# Fitting a nanobody to a fibronectin type-III domain-containing protein

How can a binder cover hydrophobic side chains without stranding the polar groups beside them? The target, a fibronectin type-III domain-containing protein from Flavobacteriaceae, poses this problem on a surface made mostly of strands, where aliphatic and aromatic residues mingle with asparagines and acids. All structures and outcomes here are computed predictions, untested by experiment.

Target: MKIFKNKFNFLLFSLLLGFVLNSCSSDDDGSIANQAPNNFNVVDVANDADLQLQLSWETATDPEGDAISYQVYLDTQNPPQMAIANNLNATTYSIQTDLQPETTYYWMVIAKDANGNTTQSNIDTFTTRELTTGETLIGKWYFESQAGSPPLSECKKNAFINFTDDFFFQLSNYDEDINGDCTLLNSLNGTYQVIDRFQFEISVNGNTEVWNIQTISSTELVVNYNGIIITFIKEE

Starting nanobody: QVQLVESGGGLVQAGGSLRLSCAASGFTFSPALMAWYRQAPGKEREWVAAIIVDTGETKYADSVKGRFTISRDNAKNTVYLQMNSLKPEDTAVYYCYVYGGLDYWGQGTQVTVSA

Co-folded model of the target and the binder:
């Protein structure tokens, strides 16, 4: 009977459906034709983290042997919302810009196969270190006050010290000229060295001085120069 | 340590002359400007004359132009104020001032011009 053969064809269709259900077992991604990459972890970043990092993670393997690409998420929210890298073939990524100091970050990696199936890593968290004294010192600092002296004029507050990230030093002095215009009087140029968190050394034309740091922050530097307390304000 | 040592003040008759000196020492780096200020009794301290160290350019308050001359001995880091045709209104304590990152003040020297 030809109808009985059609019932057996319906049972073969049921067996094919059962086979498809067995294919869905390991990753629970809902794909019948291709499974998402296997589960993987990121390499934990220890707290007190440097501001320049290389992130790394385990290789995510594809059950079908397909190529895997990676997307890296990192920001200050949990879960992280900002993608900082896309379409990576490696399992490491060097962060392109310095992280903020004393800041808690969250990060994760998404592995993607050739069919667009994805698997998310665990979310890792770390807190970055504070700036070193040398890092905090880098930049331009305006003279604000000298203890025991009259207030500086607005013109003289344009005077500054500048510390570069390649260890150059500049001191520029300003005052009003004969017409009352604020002008640069001179610039002293040299090098500097951070000795420790309390001291730096300045060298100009083979002459050296050590300056003693009372306090330093992202906005204010207070030094003791031979018993004279000087306050500087950092340029924005 | 930076030191400013002033000399040359005193009592003089109107129309007379005085020469003030300020020996500056203890600087590691060259100063930008050296100057004289003065303060009369009951008055605020006022600028008198200045010299820019690197250029030798001088400037004067209007009240002293043509009568006072500021000069500098580069070898000794000494600044002078030659005061001619002195008037009773020039009576004040005269202060040496040095500027280079920091403000440095001398203790002052008295100038008294009698009528």
């Amino acid at each position: 009977m030809k109808i009985f053969k059609n019932k057996f064809n319906f049972l073969l269709f049921s067996l094919l459906l059962g086979f498809v259900l067995n294919s869905c077992s390991s990753d629970d991604d809902g794909s019948i034709a291709n499974q998402a990459p296997n589960n993987f972890n990121v390499v934990d970043v220890a707290n007190d983290a440097d501001l320049q990092l290389q992130l790394s993670w385990e290789t995510a393997t594809d059950p079908e042997g397909d190529a895997i690409s990676y997307q890296v998420y990192l920001d200050t929210q949990n879960p992280p919302q900002m993608a900082i890298a896309n379409n990576l073939n490696a399992t490491t990524y060097s962060i392109q810009t310095d992280l903020q100091p004393e800041t808690t970050y969250y990060w994760m990696v998404i592995a993607k196969d050739a069919n667009g199936n994805t698997t998310q890593s665990n979310i890792d968290t770390f807190t970055t270190r504070e700036l070193t004294t040398g890092e905090t010192l880098i930049g331009k600092w305006y003279f604000e006050s000298q203890a025991g002296s009259p207030p500086l004029s607005e013109c003289k507050k344009n005077a500054f010290i500048n510390f570069t990230d390649d260890f150059f030093f500049q001191l520029s002095n300003y005052d009003e000229d004969i017409n009352g215009d604020c002008t640069l009087l001179n610039s002293l140029n040299g090098t500097y060295q951070v000795i420790d968190r309390f001291q730096f050394e300045i060298s100009v034309n083979g002459n050296t001085e050590v300056w003693n740091i009372q306090t330093i922050s992202s906005t204010e530097l207070v030094v003791n120069y031979n018993g004279i307390i000087i306050t500087f304000i950092k340029e924005e | 340590q930076v030191q400013l040592v002033e000399s040359g003040g005193g009592l003089v008759q109107a129309g007379g002359s005085l020469r003030l000196s300020c020996a500056a020492s203890g600087f590691t780096f060259s100063p930008a400007l050296m100057a004289w200020y003065r303060q009369a009794p009951g008055k605020e301290r006022e600028w008198v004359a200045a010299i820019i160290v690197d250029t030798g350019e001088t400037k004067y308050a209007d009240s002293v132009k043509g009568r006072f001359t500021i000069s500098r001995d580069n070898a000794k880091n000494t600044v002078y104020l030659q005061m001619n045709s002195l008037k009773p209104e020039d009576t004040a304590v005269y202060y040496c001032y040095v500027y280079g990152g920091l403000d440095y003040w001398g203790q002052g020297t008295q100038v008294t011009v009698s009528a």

Numbering is sequential along each chain, and every residue numbered above 115 is the target's. Each mutant is compared with the template, the best design so far.

## 1. G100P and D103N

In the binder's CDR3, G100 grazes target N173, and the D103 backbone hydrogen-bonds to Q146. The pair is predicted to destabilize the complex greatly. No reliable pose emerges, perhaps because proline distorts the loop.

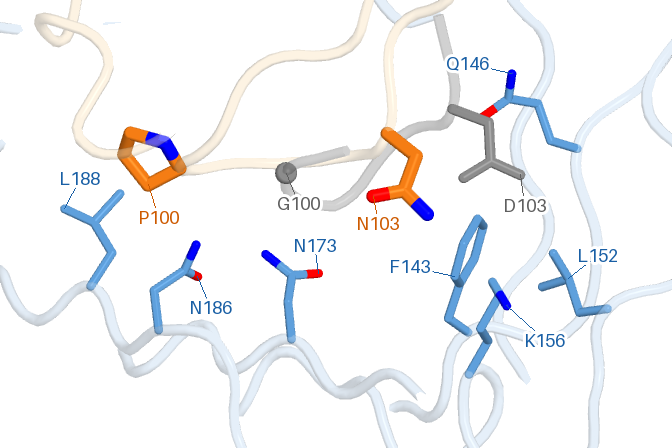
G100P and D103N near Q146 and N173, with old side chains gray, new ones orange and target residues blue. Throughout, dashed lines are the polar contacts of just the one model drawn; the discussion ignores those that don't recur across predictions.

## 2. K59G, Y97L and Y99W

CDR2's K59 touches target I178 and hydrogen-bonds to the E176 backbone. In CDR3, Y97 hydrogen-bonds to K156, while Y99 meets K156, N173, L185 and the Y174 backbone. Strong destabilization is predicted. Without a dependable pose, no single change can be blamed.

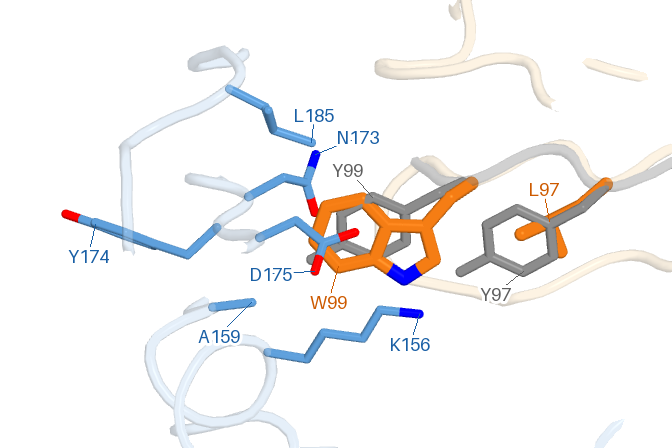
Y97L and Y99W near target K156, N173 and L185.

## 3. Y97H and Y104Q

Binder Y97 hydrogen-bonds to target K156, and Y104, also in CDR3, skims Y225 and I228. The modelled complex is much less stable. Its pose is uncertain, so contacts cannot say why.

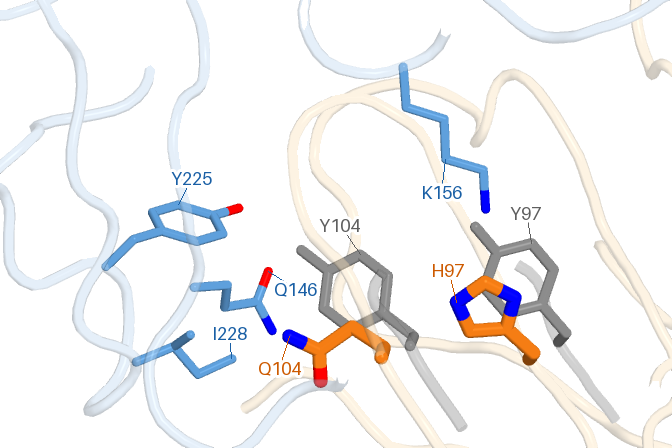
Y97H and Y104Q near target K156, Y225 and I228.

## 4. Y99V, L102I and D103Q

Binder Y99 lies against target K156, N173 and L185, L102 against Y225 and I230, and the D103 backbone bonds to Q146. These changes are predicted to stabilize the complex, and the mutant becomes the template.

The pose shifts. V99 keeps N173 and L185, I102 meets W211 and I230, and Q103 touches F143 and bonds to the K156 backbone. Framework Y37 and R45 gain K156 and P150 respectively, while A32 and I52 lose packing. The smaller valine may let the nanobody resettle, though its effect is not isolated.

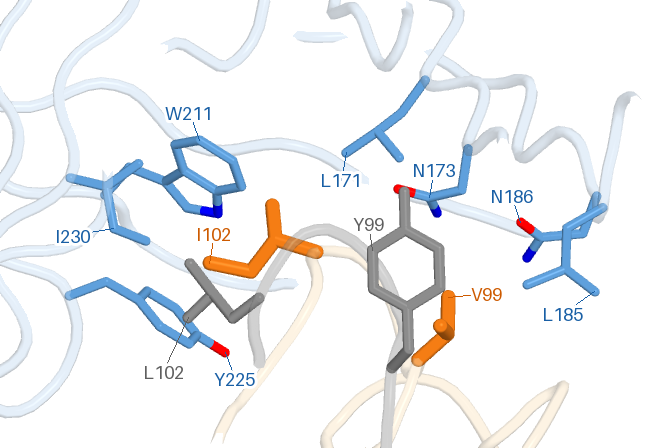
Y99V and L102I near target N173, L185, W211 and I230.

## 5. L33K and I52F

CDR1's L33 rests on target L185, which CDR2's I52 only brushes. Predicted stability is essentially unchanged, so the template stays. K33 forms a salt bridge with D175 and bonds to the E176 backbone, while F52 covers D177 and L185. The cost of stripping water from charged groups may cancel these gains.

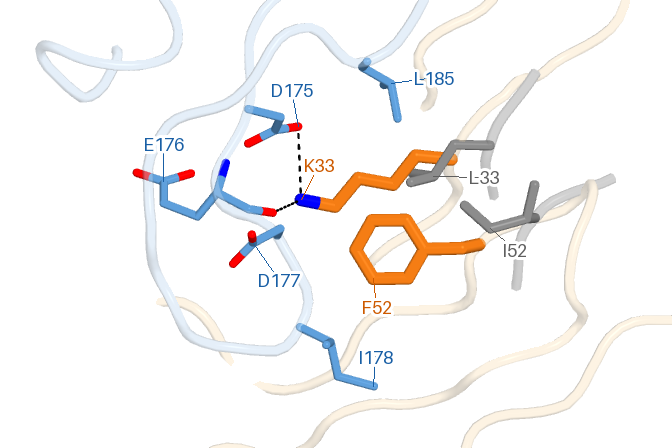
L33K and I52F near target D175, D177 and L185.

## 6. L33V and Y104F

Binder L33 contacts target L185, and Y104 now leans on Y225 and I228. This mutant is predicted to destabilize the complex. Both new residues keep the same partners, leaving the loss unexplained.

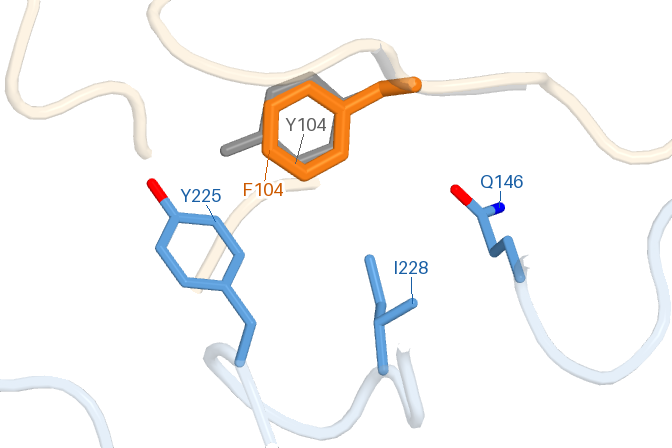
Y104F near target Y225 and I228.

## 7. I102L and Y104H

Binder I102 sits on target W211 and I230, and Y104 on Y225 and I228. The prediction is a more stable complex, and both changes carry forward.

The restored L102 adds F143 and Y225, while H104 keeps only Y225. Elsewhere, K59 bonds to the E176 backbone and W105 gains P150. Leucine, branching farther from the backbone than isoleucine, may fit this aromatic patch better.

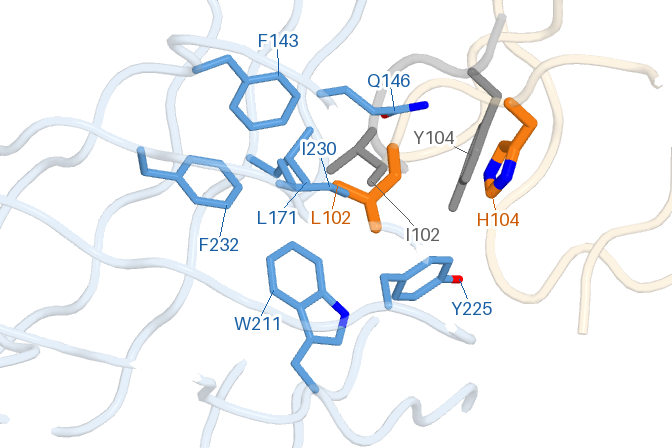
I102L and Y104H near target F143, W211, Y225 and I230.

## 8. F29Y and L33Y

In CDR1, F29 nestles among target L188, I202, V204, N207 and E209, and L33 touches L185. A large destabilization is predicted. Y29 retains only L188 and V204, Y33 stays on L185, and K59 loses its hydrogen bond. The largely hydrophobic patch around position 29 may accommodate a hydroxyl poorly.

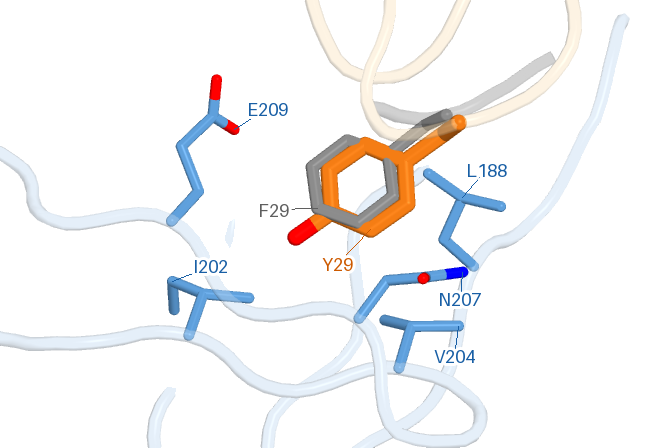
F29Y near target L188, I202 and V204.

## 9. K59D, G101D and L102T

Binder K59 bonds to the target's E176 backbone, the G101 backbone bonds to N173, and L102 contacts F143, W211, Y225 and I230. Together the changes are predicted to destabilize the complex severely. No credible pose results. Plausibly, the added acids repel an already acidic surface, and threonine covers too little hydrophobic area.

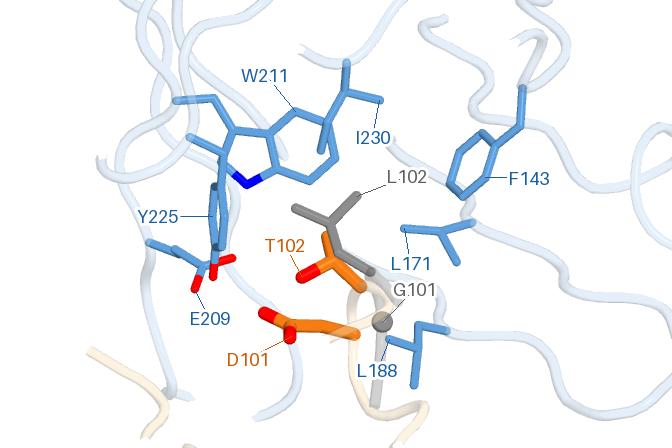
G101D and L102T, overlaid on the template's pose, near target E209, W211 and Y225.

## 10. G100A and Q103S

Binder G100 has no lasting target contact, and Q103 lies against F143. The pair is predicted to stabilize the complex and joins the template. A100 still lacks a steady partner, and S103 merely grazes F143 and Q146. Contacts do not explain the gain, though alanine might steady the loop without proline's tight restrictions.

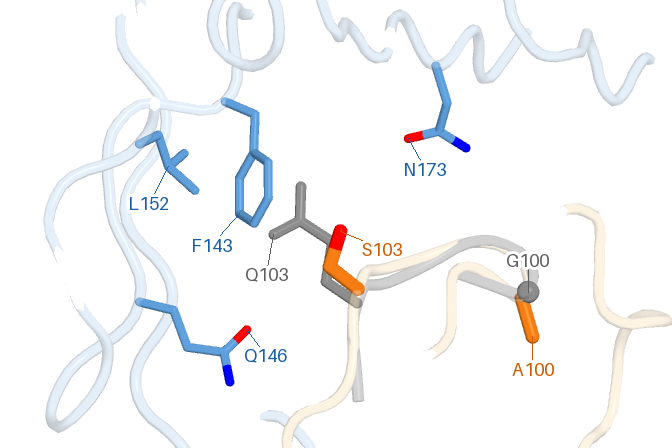
G100A and Q103S near target F143, Q146 and N173.

## 11. L33V, L102M and H104M

Binder L33 now touches target D175 and L185, L102 covers W211, Y225 and I230, and H104 meets Y225. Predicted stability falls sharply.

The methionines add F143, F232 and I228, but V33 loses its partners, as does K59, and A32 leaves L185. Extra CDR3 packing apparently cannot repay losses in the other loops.

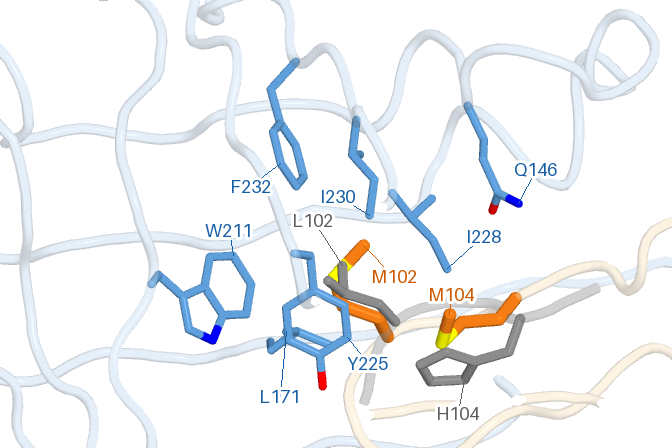
L102M and H104M near target W211, Y225, I228 and F232.

## 12. L102S and H104F

Binder L102 and H104 share target Y225, with the leucine also reaching W211 and I230. The mutant is predicted to be strongly destabilizing. Its placement is unreliable, probably because small, polar serine cannot replace leucine on a hydrophobic patch.

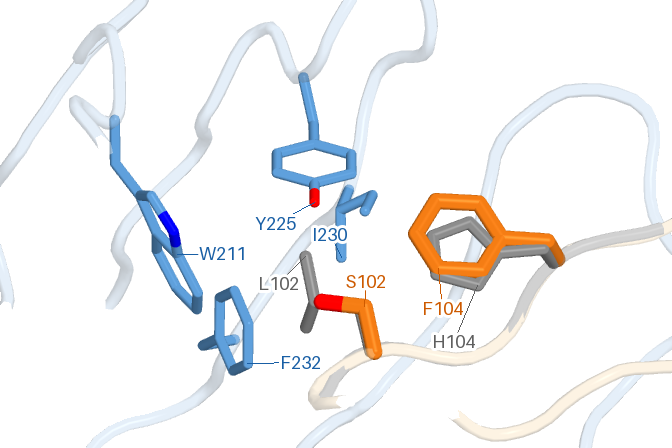
L102S and H104F, overlaid on the template's pose, near target W211, Y225 and I230.

## 13. S30P and Y97H

CDR1's S30 makes no persistent target contact, while Y97 rests against K156. The complex is predicted to be about as stable as before, and neither change is kept. Neither new residue holds a contact, though T28 gains T208. Y97's packing therefore seems dispensable in this template.

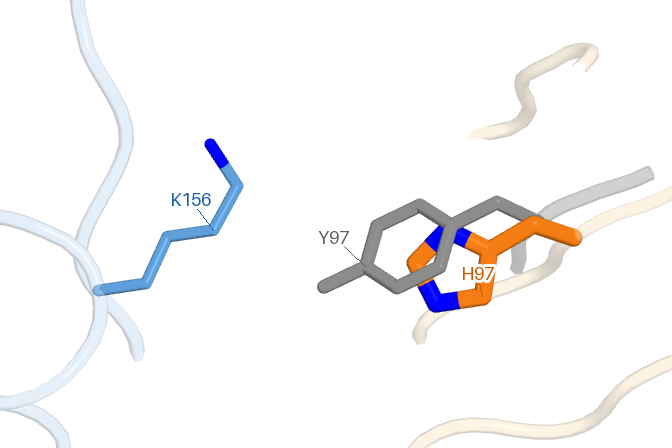
Y97H near target K156.

## 14. A32P and G101S

CDR1's A32 touches target L185 and N186, and the G101 backbone bonds to N173. Modelling indicates a large loss of stability.

P32 keeps both partners, but S101 bonds to E209, the N173 bond passes to A100, and K59 loses its bond to E176. A side chain at 101 may force the loop to rearrange, although the proline could also contribute.

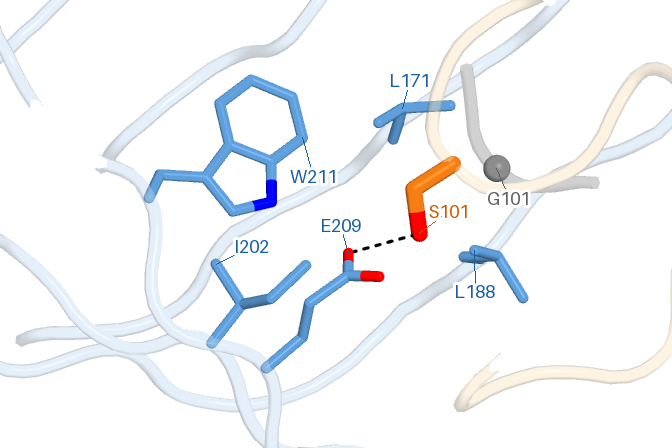
G101S near target L171, E209 and W211.

## 15. I52F and S103P

Binder I52 lightly touches target L185, as S103 does F143 and Q146. The predicted effect is neutral, leaving the template in place. F52 settles on L185 and P103 on F143, while L33 loses D175. Closer packing at these positions seems to offer little.

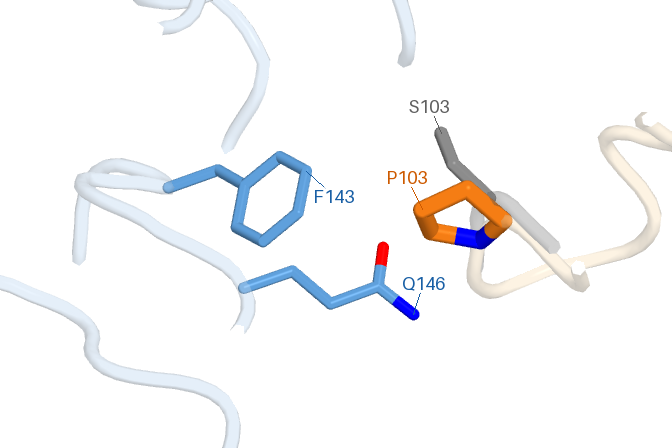
S103P near target F143 and Q146.

## 16. F29Y and A32K

Binder F29 occupies the patch around target I202, and A32 contacts L185 and N186. These changes are predicted to destabilize the complex heavily. Y29 hydrogen-bonds to E209 but again loses I202 and N207, and K32 keeps only N186. Both mutants carrying F29Y fare badly, which implicates the hydroxyl without isolating it.

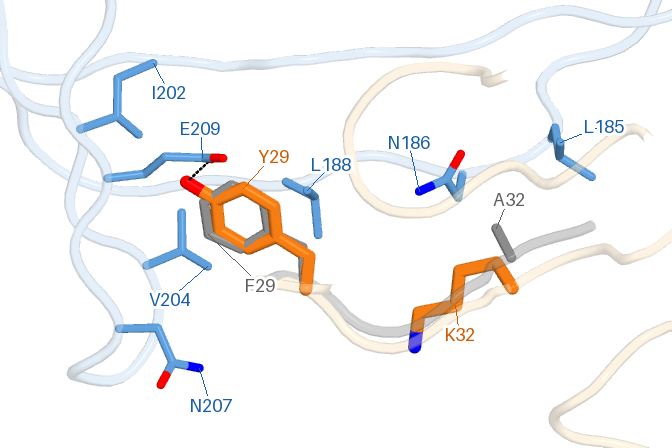
F29Y and A32K near target L185, N186, I202 and E209.

## 17. F29I and L33R

Binder F29 spans target L188, I202, V204, N207 and E209, while L33 meets D175 and L185. A far less stable complex is predicted. No trustworthy pose is found. Since lysine is tolerated at 33 in mutant 5, losing the flat ring at 29 is the likelier cause.

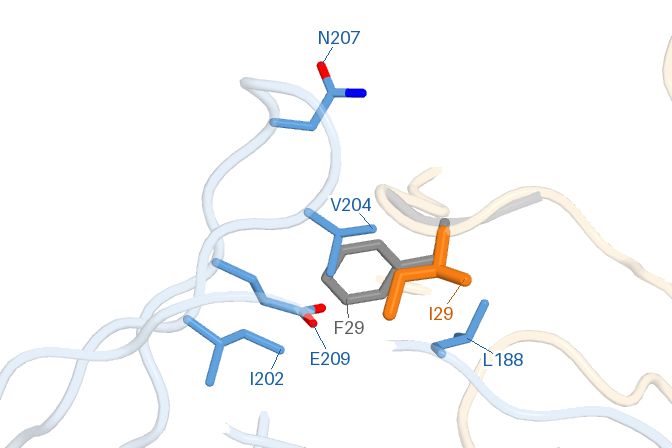
F29I near target L188, I202 and V204.

## What this target wants

The best design is mutant 10, which differs from the start by Y99V, G100A, D103S and Y104H. It is predicted to form a far more stable complex, with a confidently modelled interface.

Final nanobody: QVQLVESGGGLVQAGGSLRLSCAASGFTFSPALMAWYRQAPGKEREWVAAIIVDTGETKYADSVKGRFTISRDNAKNTVYLQMNSLKPEDTAVYYCYVVAGLSHWGQGTQVTVSA

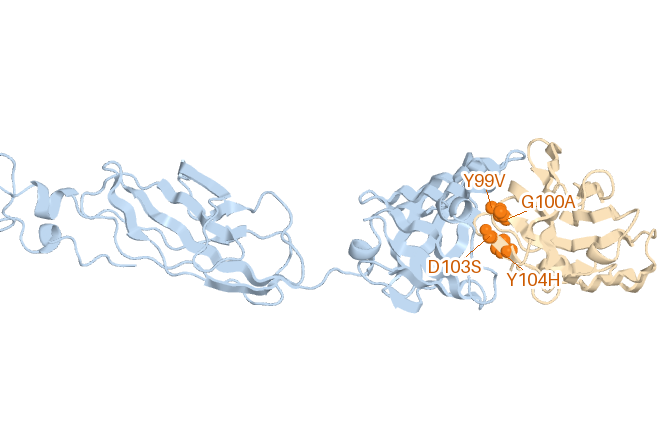
The final complex, with the target pale blue, the binder pale orange and changed side chains as orange spheres.

The predictions favor two hydrophobic anchors on the binder: phenylalanine at 29 against target L188, I202 and V204, and leucine at 102 against W211, Y225 and I230. They also favor a compact V99, A100 and G101 stretch, with the glycine backbone bonding to N173, alongside S103 and H104. Support comes from A32 and L33 on L185, K59 on the E176 backbone, and Y37 on K156.

Because every mutant combines changes, these preferences remain inferences. The predictions argue against tyrosine or isoleucine at 29, valine at 33, proline at 100, replacing G101, and small polar residues at 102. Extra contacts, even a salt bridge, need not improve predicted stability.